Variants of an antibody Fv against a gene transfer agent family protein

The target is a gene transfer agent family protein from Alphaproteobacteria.

Target sequence: MLLGDIIAHLDDEAVAAEALVQLDDLVLLGRVRDASSQAGVAPGAFAARAVRLFSDGAADEDWITMLGIMGQSAEPGLACLRRMVEFALRPPERSQTCEHGH

Starting Fv, numbered sequentially along each chain: VH: QITLKESGPTLVKPTQTLTLTCTFSGFSLPSIRMRSSWIRQPPGKALEWLALIRYGDYKVNNPSLKSRLTVTKDTSKNQVVLTMTNMDPVDTATYYCARRYRGGSLGYWGQGTLVTVSS VL: DIQMTQSPSSLSTSVGDRVTITCRASQGIFNDLAWYQQKPGKAPKLLIYEASRLRSGVASRFSGSGSGTDFTFTISSLQPEDVATYFCQQDFSYPYTFGQGTKLEIK

The two are predicted to dock like this:
């Protein structure tokens, strides 16, 4: 299973919502519910957005790290979602331009 | 440079199936960050997003047209194909293919093709 | 589906004037909003992405602001070549949806 396939699959609100539940991580789910409630969106929409943000903005190092996580996990899709959601829950770094990324 | 071009029939009879092809140049469809959309615009009306396709042959159709739409890709020809069944005069519109710029924003558009549905 | 409501539907103003167009989403969409310019017979052209980021090569008189549900598009000093219809689009969730458009004319 390729990382690109996981990203493509999880970039769907209904799929992401189901995957959030399947994570079975009450602490993380609570954080997602708090953040999505503050933003006025469903938790599945928050998670699918987290996947898109990773896809659009991930550096090569982030891709390599994610590939390593996939190789060590019995459930690569859920492991990837967890990490993408955790990144989205961090306070955003400010005023980033795409000049360095392109 | 990235360019897109729609091709297909400009006149379709009611109940027929429309097939439109979008041909890309300057961009490869296997790219992990690729996302290509079909959009239509009835004369004088708002844009309506129809469907997209991206890496891994993942597809999303607008629910209002879900059963009528099929999107496929042919990476050897650098093409994306839209098939829309059971055409009706209300489907008369200019049809565009477009490619993502950042997120779901659409930075690259074909010139569009007007498809008229009439007997 | 997320409804995008633009205001006004049309606007007629003078060269050099400041133009303001608003777009409201029916639910929170963060800053997942784009603005497009469309001239008659042409495909839309992306001007602004992520609510406020100017696309490379687009004139600096165009700007965008807002987050959540309320967004604003501004032309600081209207030029003759800016006569067009302007659309907002949310890219927060599927299906992507567009505002009805604002037709901008010069008096």
């Amino acid at each position: 299973m390729l990382l690109g396939d996981i990203i493509a699959h999880l970039d769907d609100e209904a799929v992401a919502a189901e995957a959030l539940v399947q994570l079975d991580d009450l602490v993380l789910l609570g954080r997602v519910r708090d953040a999505s409630s503050q933003a006025g969106v469903a938790p599945g929409a928050f998670a699918a957005r987290a996947v898109r943000l990773f896809s659009d903005g991930a550096a090569d190092e982030d891709w390599i790290t994610m590939l390593g996580i996939m190789g060590q996990s019995a459930e690569p899709g859920l492991a990837c979602l967890r990490r993408m959601v955790e990144f989205a829950l961090r306070p955003p770094e400010r005023s980033q331009t795409c000049e360095h990324g392109h | 440079q990235i360019t897109l071009k729609e091709s297909g029939p400009t006149l379709v009879k009611p109940t027929q199936t429309l097939t439109l092809t979008c041909t890309f140049s300057g961009f490869s469809l296997p790219s992990i960050r690729m996302r290509s959309s079909w959009i239509r615009q009835p004369p004088g009306k708002a844009l309506e997003w129809l469907a997209l396709i991206r890496y891994g042959d993942y597809k999303v159709n607008n629910p209002s047209l879900k059963s009528r739409l099929t999107v496929t890709k042919d990476t050897s020809k650098n093409q994306v194909v839209l098939t829309m069944t059971n055409m009706d005069p209300v489907d008369t519109a200019t049809y565009y293919c477009a490619r993502r710029y950042r997120g779901g924003s659409l930075g690259y558009w074909g010139q569009g093709t007007l498809v008229t549905v009439s007997s | 589906d997320i409804q995008m409501t633009q205001s006004p539907s049309s606007l007629s103003t003078s060269v050099g004037d400041r133009v303001t167009i608003t777009c409201r989403a029916s639910q929170g969409i963060f800053n997942d909003l784009a603005w497009y310019q469309q001239k008659p017979g042409k495909a839309p052209k992306l001007l602004i992405y992520e609510a406020s980021r100017l696309r490379s090569g687009v004139a600096s008189r165009f700007s965008g602001s807002g987050s959540g549900t309320d967004f604003t598009f501004t032309i600081s000093s209207l030029q003759p070549e800016d006569v067009a219809t302007y659309f907002c689009q949310q890219d927060f969730s599927y299906p992507y949806t567009f505002g009805q458009g604002t037709k901008l004319e010069i008096k």

Every structure and effect described here comes from a computational prediction of the complex, and none has been measured.

Trial 1. Predicted binding after heavy-chain Y58N/light-chain G28Y is worse than that of the template, meaning the best design so far, here the starting Fv. Y58 in CDR-H2 rests against target A8, while G28 in CDR-L1 grazes target A39 and V41. The edits remove one aromatic surface and add another where there was no side chain. The variant cannot be placed reliably on the target, and either edit could be responsible.

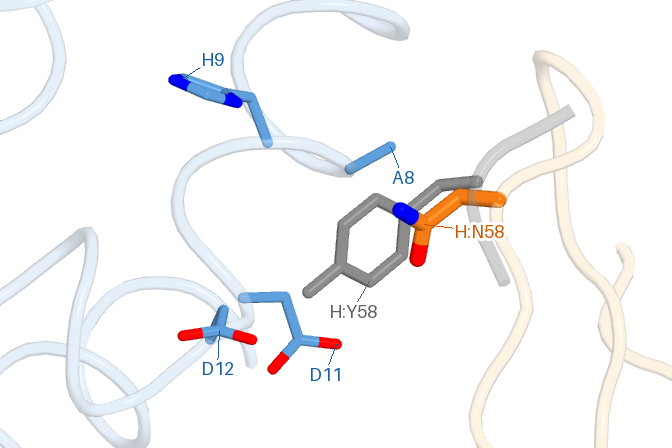
Heavy-chain Y58N near target A8, H9, D11 and D12, with the old side chain in gray, the new one in orange and target residues in blue. These views use one predicted model apiece and draw its polar contacts as dashes; some don't hold up in repeat predictions, and the text doesn't count them.

Trial 2. Heavy-chain R33S, compared with the template, is predicted to reduce affinity. R33 in CDR-H1 forms hydrogen bonds to the backbone of target S55 and A58. Serine is probably too short to span that gap, although the variant yields no dependable structure to confirm this.

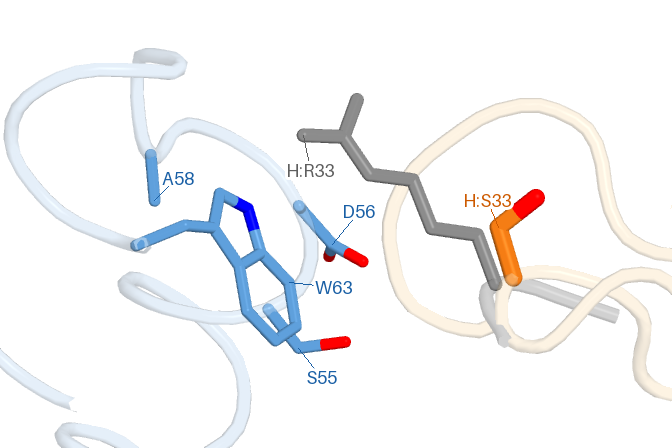
Heavy-chain R33S laid onto the template's pose, beside target S55, D56, A58 and W63.

Trial 3. For the light-chain Q27W variant, we would expect weaker binding than the template's. Q27 in CDR-L1 has no consistent contact with the target, and the variant's binding mode is uncertain. The contacts do not explain this loss.

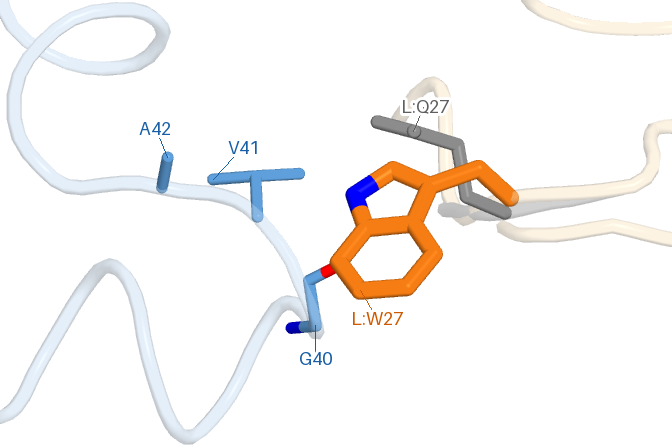
Light-chain Q27W laid onto the template's pose, near target G40, V41 and A42.

Trial 4. The binder bearing heavy-chain R35K/light-chain F30L is modelled to hold the target less well than the template does. R35 in CDR-H1 forms a salt bridge with target D11, and F30 in CDR-L1 nestles among target A39, V41, F46 and R49. Lysine keeps the charge with less reach, while leucine stays hydrophobic with less surface. Either could loosen the fit, but no trustworthy complex emerges to show how.

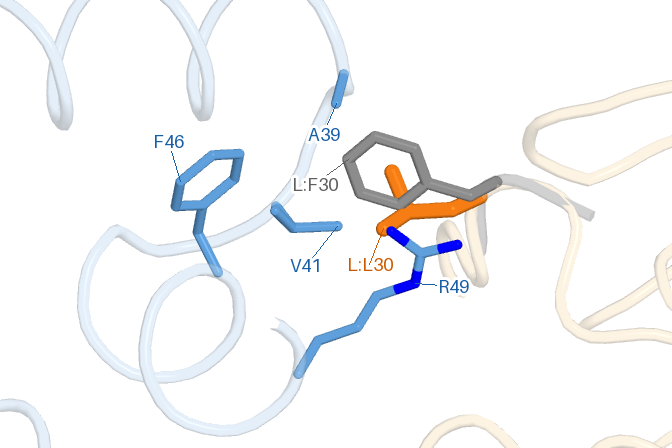
Light-chain F30L among target A39, V41, F46 and R49.

Trial 5. Set against the template, the heavy-chain R54K variant is predicted to bind more tightly. In CDR-H2, lysine does what arginine did: it donates a hydrogen bond to the backbone of target A8, lies against A8 and D11, and pairs with the charge of D11. Elsewhere, hydrogen bonds from heavy-chain R33 to target A58 and from light-chain Y94 to target D11 disappear. The smaller cation may fit more easily, but the contacts offer no clear reason for the gain. R54K is carried forward.

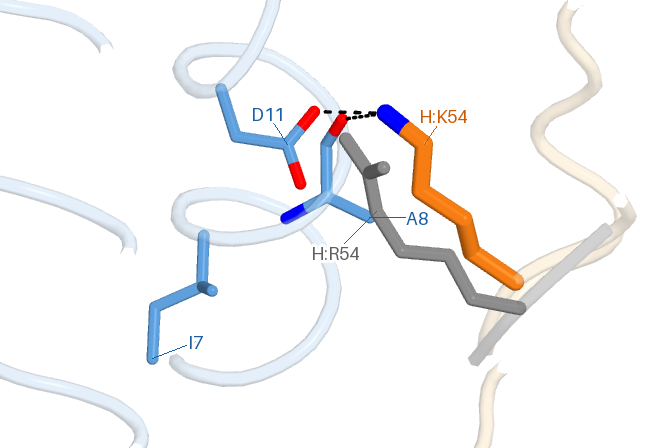
Heavy-chain R54K beside target I7, A8 and D11.

Trial 6. Introducing light-chain F30L alone sharply lowers predicted affinity. The phenylalanine ring touches target A39, V41, F46 and R49, whereas the leucine variant finds no convincing position on the target. A broad, flat ring appears to cover this largely nonpolar patch in a way that a branched aliphatic side chain cannot.

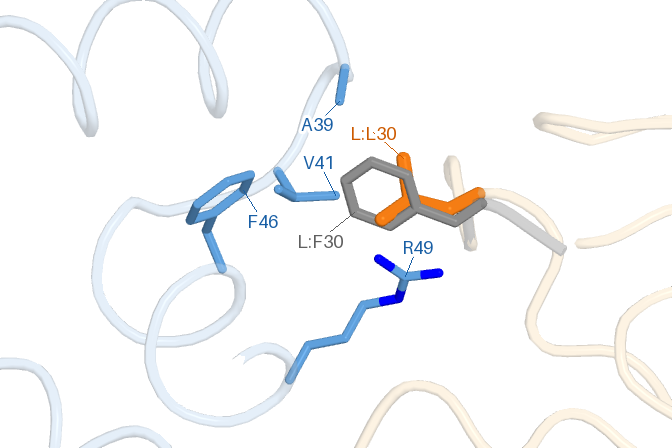
Light-chain F30L with target A39, V41, F46 and R49.

Trial 7. Computed binding after heavy-chain R35W/light-chain G28L is far worse than the template's. Tryptophan cannot reproduce the salt bridge from R35 to target D11, and leucine adds bulk where G28 skims target A39, G40 and V41. Lost charge pairing and crowding are both plausible causes, but the edits come together and the resulting geometry is uncertain.

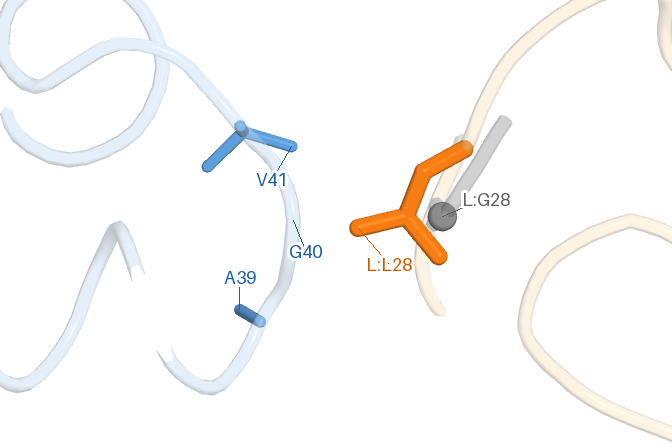
Light-chain G28L beside target A39, G40 and V41.

Trial 8. Light-chain F92L, compared with the template, is predicted to enhance affinity greatly. At this CDR-L3 position, leucine retains the packing against target V41 and R49 and the hydrogen bond from its own backbone to target R52, but no longer touches target A45. Meanwhile, heavy-chain K54 exchanges its salt bridge and packing with target D11 for a hydrogen bond to that residue's backbone. The smaller side chain may let the Fv settle more comfortably, which would make fit more important here than contact area. F92L joins R54K in the template.

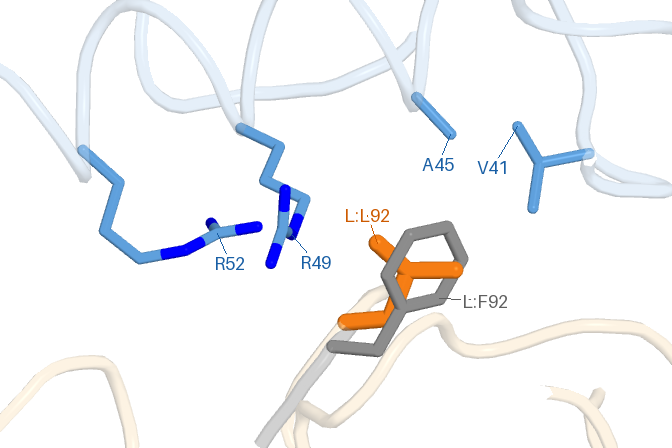
Light-chain F92L among target V41, A45, R49 and R52.

Trial 9. For heavy-chain Y55F/light-chain F30L, we would expect much weaker binding than the template's. F55 in CDR-H2 lies against target G4 and D5 just as the tyrosine did. L30 still meets target A39, V41 and R49 but falls short of F46. Since F30L alone is costly in trial 6, it is the likelier cause, though the missing tyrosine hydroxyl may also matter.

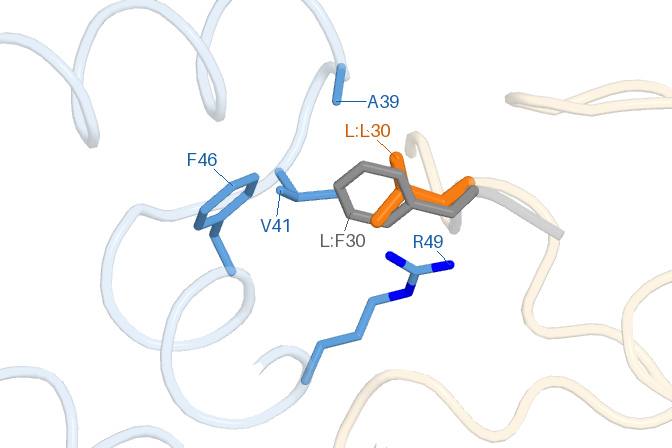
Light-chain F30L and the target patch of A39, V41, F46 and R49.

Trial 10. The binder bearing heavy-chain S36D/V60Y is predicted to hold the target better than the template does. Neither serine nor aspartate at position 36 in CDR-H1 makes a lasting target contact, and tyrosine at position 60 in CDR-H2, like valine, only brushes target D12. Light-chain Y94, however, gains a hydrogen bond to the backbone of target D11. This suggests an indirect adjustment of the loops that cannot be assigned to either edit alone. Both are carried forward.

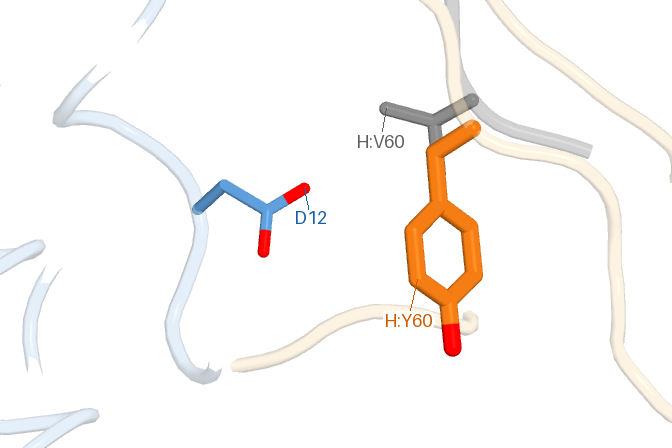
Heavy-chain V60Y near target D12.

Trial 11. Set against the template, the heavy-chain Y58R variant is computed to bind far more weakly. Y58 now lies across D5, A8 and H9 on a target helix. Arginine keeps A8 and H9 and adds a hydrogen bond to H9, but gives up D5, and light-chain Y94 loses its bond to target D11. No salt bridge forms with D5 despite the opposite charges, and the new hydrogen bond seems a poor substitute for the ring's packing.

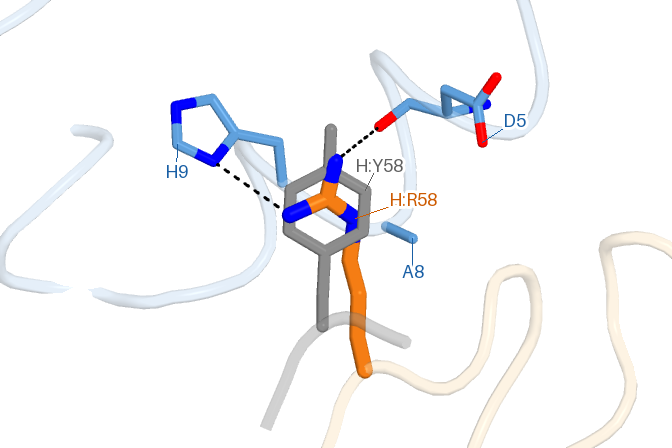
Heavy-chain Y58R beside target D5, A8 and H9.

Trial 12. Introducing light-chain F30M/S93Y greatly lowers modelled affinity. Methionine at position 30, like leucine, misses target F46. In CDR-L3, S93 forms a hydrogen bond with target E13, which tyrosine trades for packing against target E13 and A45 and a bond to the backbone of A42. Light-chain L92 also gains contact with target A45, but light-chain G28, D32 and Y94 lose their polar links to target G40, R52 and D11, respectively. The added packing apparently fails to repay these losses, and each edit's share is unknown.

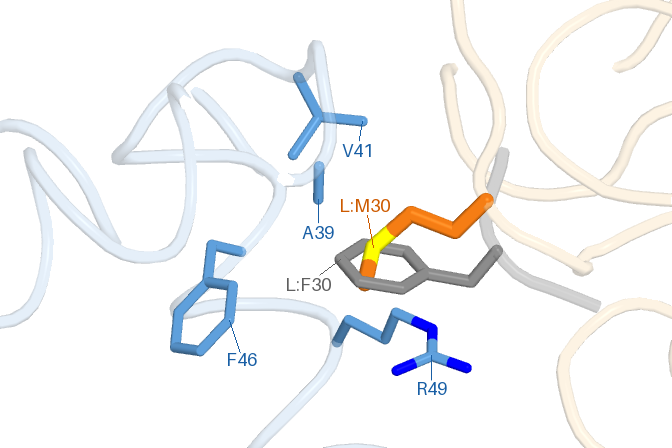
Light-chain F30M among target A39, V41, F46 and R49.

Trial 13. Predicted binding after light-chain L92W is far worse than the template's. Leucine fits against target V41 and R49 with its backbone bonded to target R52, while the tryptophan variant has no well-defined binding mode. Together with the advantage of leucine over phenylalanine, this suggests a site with too little room for a large aromatic group.

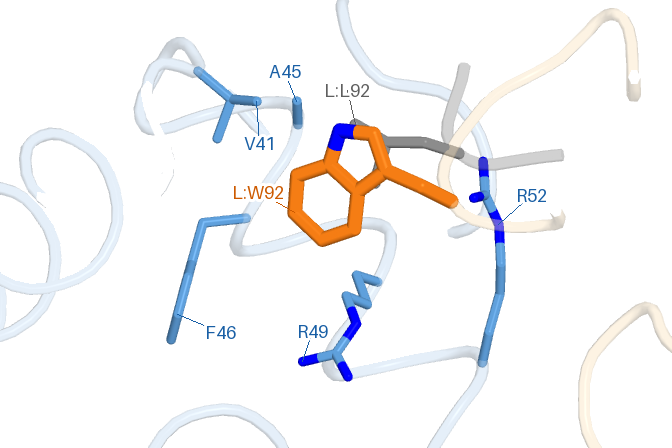
Light-chain L92W with target V41, A45, F46, R49 and R52.

Trial 14. Heavy-chain P30N/light-chain D91G is predicted to leave affinity about where it is in the template. Heavy-chain position 30 in CDR-H1 makes no regular target contact with either residue, and light-chain position 91 in CDR-L3 remains at the fringe of target R52. Light-chain D32 loses its packing against target R49 and its salt bridge to R52, and light-chain E50 approaches the like charge of target D56. These shifts look unfavorable, and the contacts do not reveal why they are tolerated. Neither edit is kept.

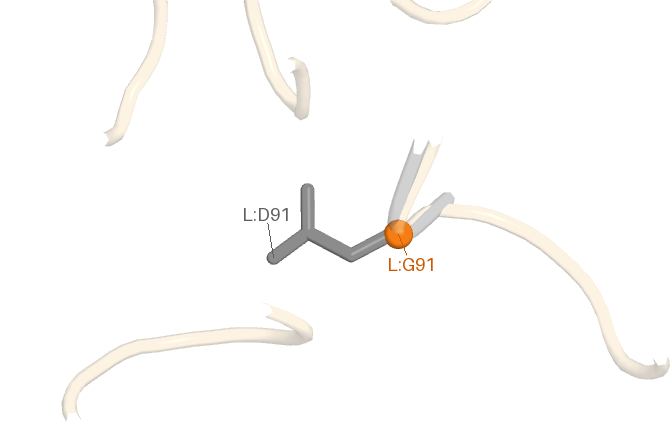
Light-chain D91G, with no target residue close enough to be drawn.

Trial 15. For the heavy-chain Y58L variant, we would expect binding to be much weaker than the template's. Leucine touches target A8 and H9 but not D5, and the bond from light-chain Y94 to target D11 again disappears. A charged and a nonpolar replacement thus share the same defects, which points to the shape and span of tyrosine as the useful features.

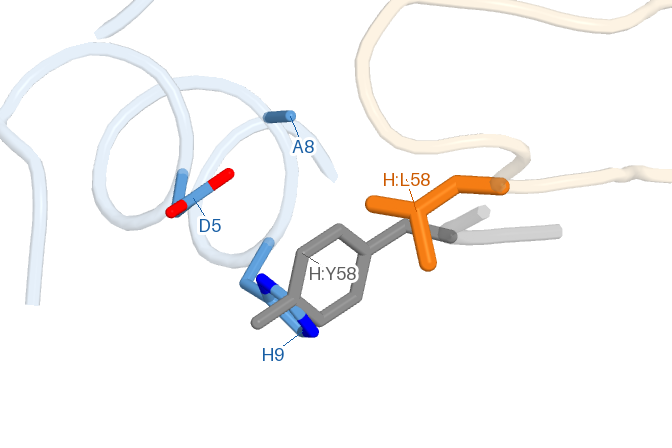
Heavy-chain Y58L beside target D5, A8 and H9.

Trial 16. The binder bearing light-chain G28I is modelled to hold the target far less well than the template does. G28 now comes close enough to target G40 for a hydrogen bond between their backbones. A β-branched side chain could obstruct this approach or restrict the loop's conformation, although the variant's placement is too uncertain to tell. The result suggests that replacing this glycine may also contribute to the losses in trials 1 and 7.

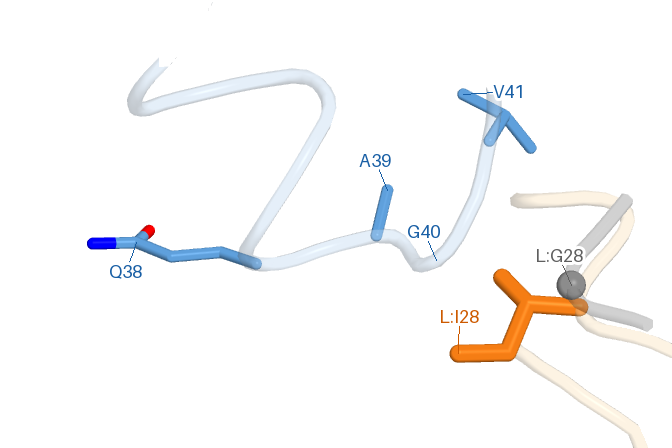
Light-chain G28I beside target Q38, A39, G40 and V41.

Trial 17. Set against the template, the heavy-chain Y55F/light-chain D32E variant is predicted to bind much more weakly. F55 again preserves the contacts with target G4 and D5. D32 in CDR-L1 forms salt bridges with both target R49 and R52, whereas glutamate engages only R49; nearby, light-chain L92 gains contact with target A45. The extra methylene may carry the carboxylate out of position between the arginines. Because Y55F is never tested alone, its contribution cannot be excluded.

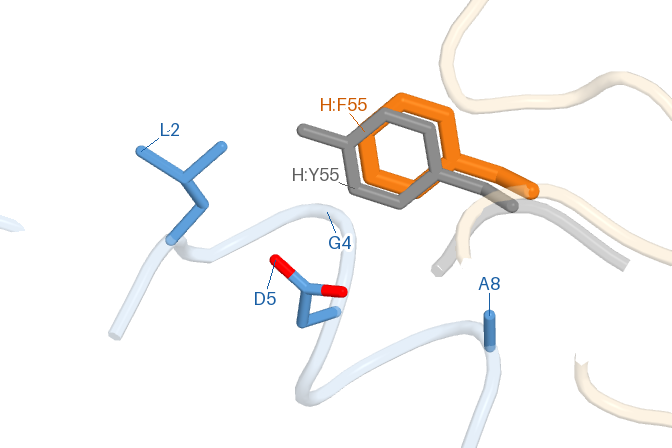
Heavy-chain Y55F near target L2, G4, D5 and A8.

The best design of the series carries heavy-chain S36D/R54K/V60Y and light-chain F92L. Its interface is modelled with confidence, and its predicted binding is far better than that of the starting Fv.

Final sequence: VH: QITLKESGPTLVKPTQTLTLTCTFSGFSLPSIRMRDSWIRQPPGKALEWLALIKYGDYKYNNPSLKSRLTVTKDTSKNQVVLTMTNMDPVDTATYYCARRYRGGSLGYWGQGTLVTVSS VL: DIQMTQSPSSLSTSVGDRVTITCRASQGIFNDLAWYQQKPGKAPKLLIYEASRLRSGVASRFSGSGSGTDFTFTISSLQPEDVATYFCQQDLSYPYTFGQGTKLEIK

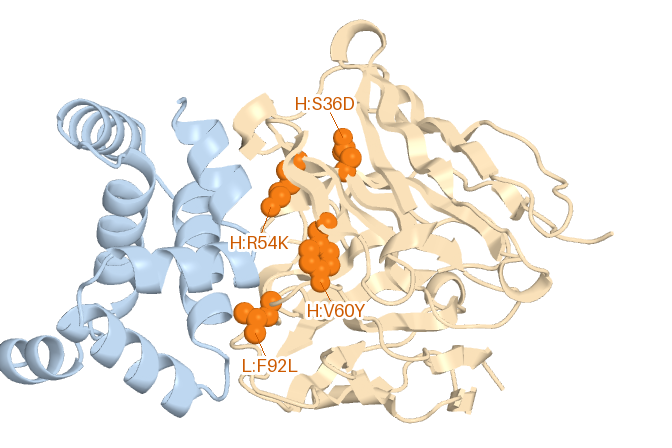
The whole final complex, with the target in pale blue, the binder in pale orange and the side chains that differ from the start as orange spheres.

On the light chain, the predictions favor closely matched side-chain sizes around target V41 and R49. Phenylalanine at position 30 reaches target F46, which leucine and methionine miss. Position 92 prefers leucine to either aromatic residue tried, and glycine at position 28 lets the backbone meet target G40. Aspartate at position 32 pairs with target R49 and R52, though the need for both bridges is uncertain, since trial 14 loses one at no apparent cost. Light-chain N31, S93 and Y94 add hydrogen bonds to target R49, E13 and D11, respectively.

On the heavy chain, the predictions favor tyrosine at position 58 across target D5, A8 and H9, a long hydrogen-bond donor such as arginine at position 33, and lysine over arginine at position 54. Heavy-chain R35 and R100 pair with target D11 and D56, while heavy-chain I32 and Y55 cover the surface around target G4, although no trial isolates these roles. Heavy-chain D36 and Y60 are favored as a pair, probably indirectly. The edits to avoid are those that add bulk at light-chain positions 27, 28 or 92, shorten heavy-chain R33, or remove the rings of light-chain F30 and heavy-chain Y58.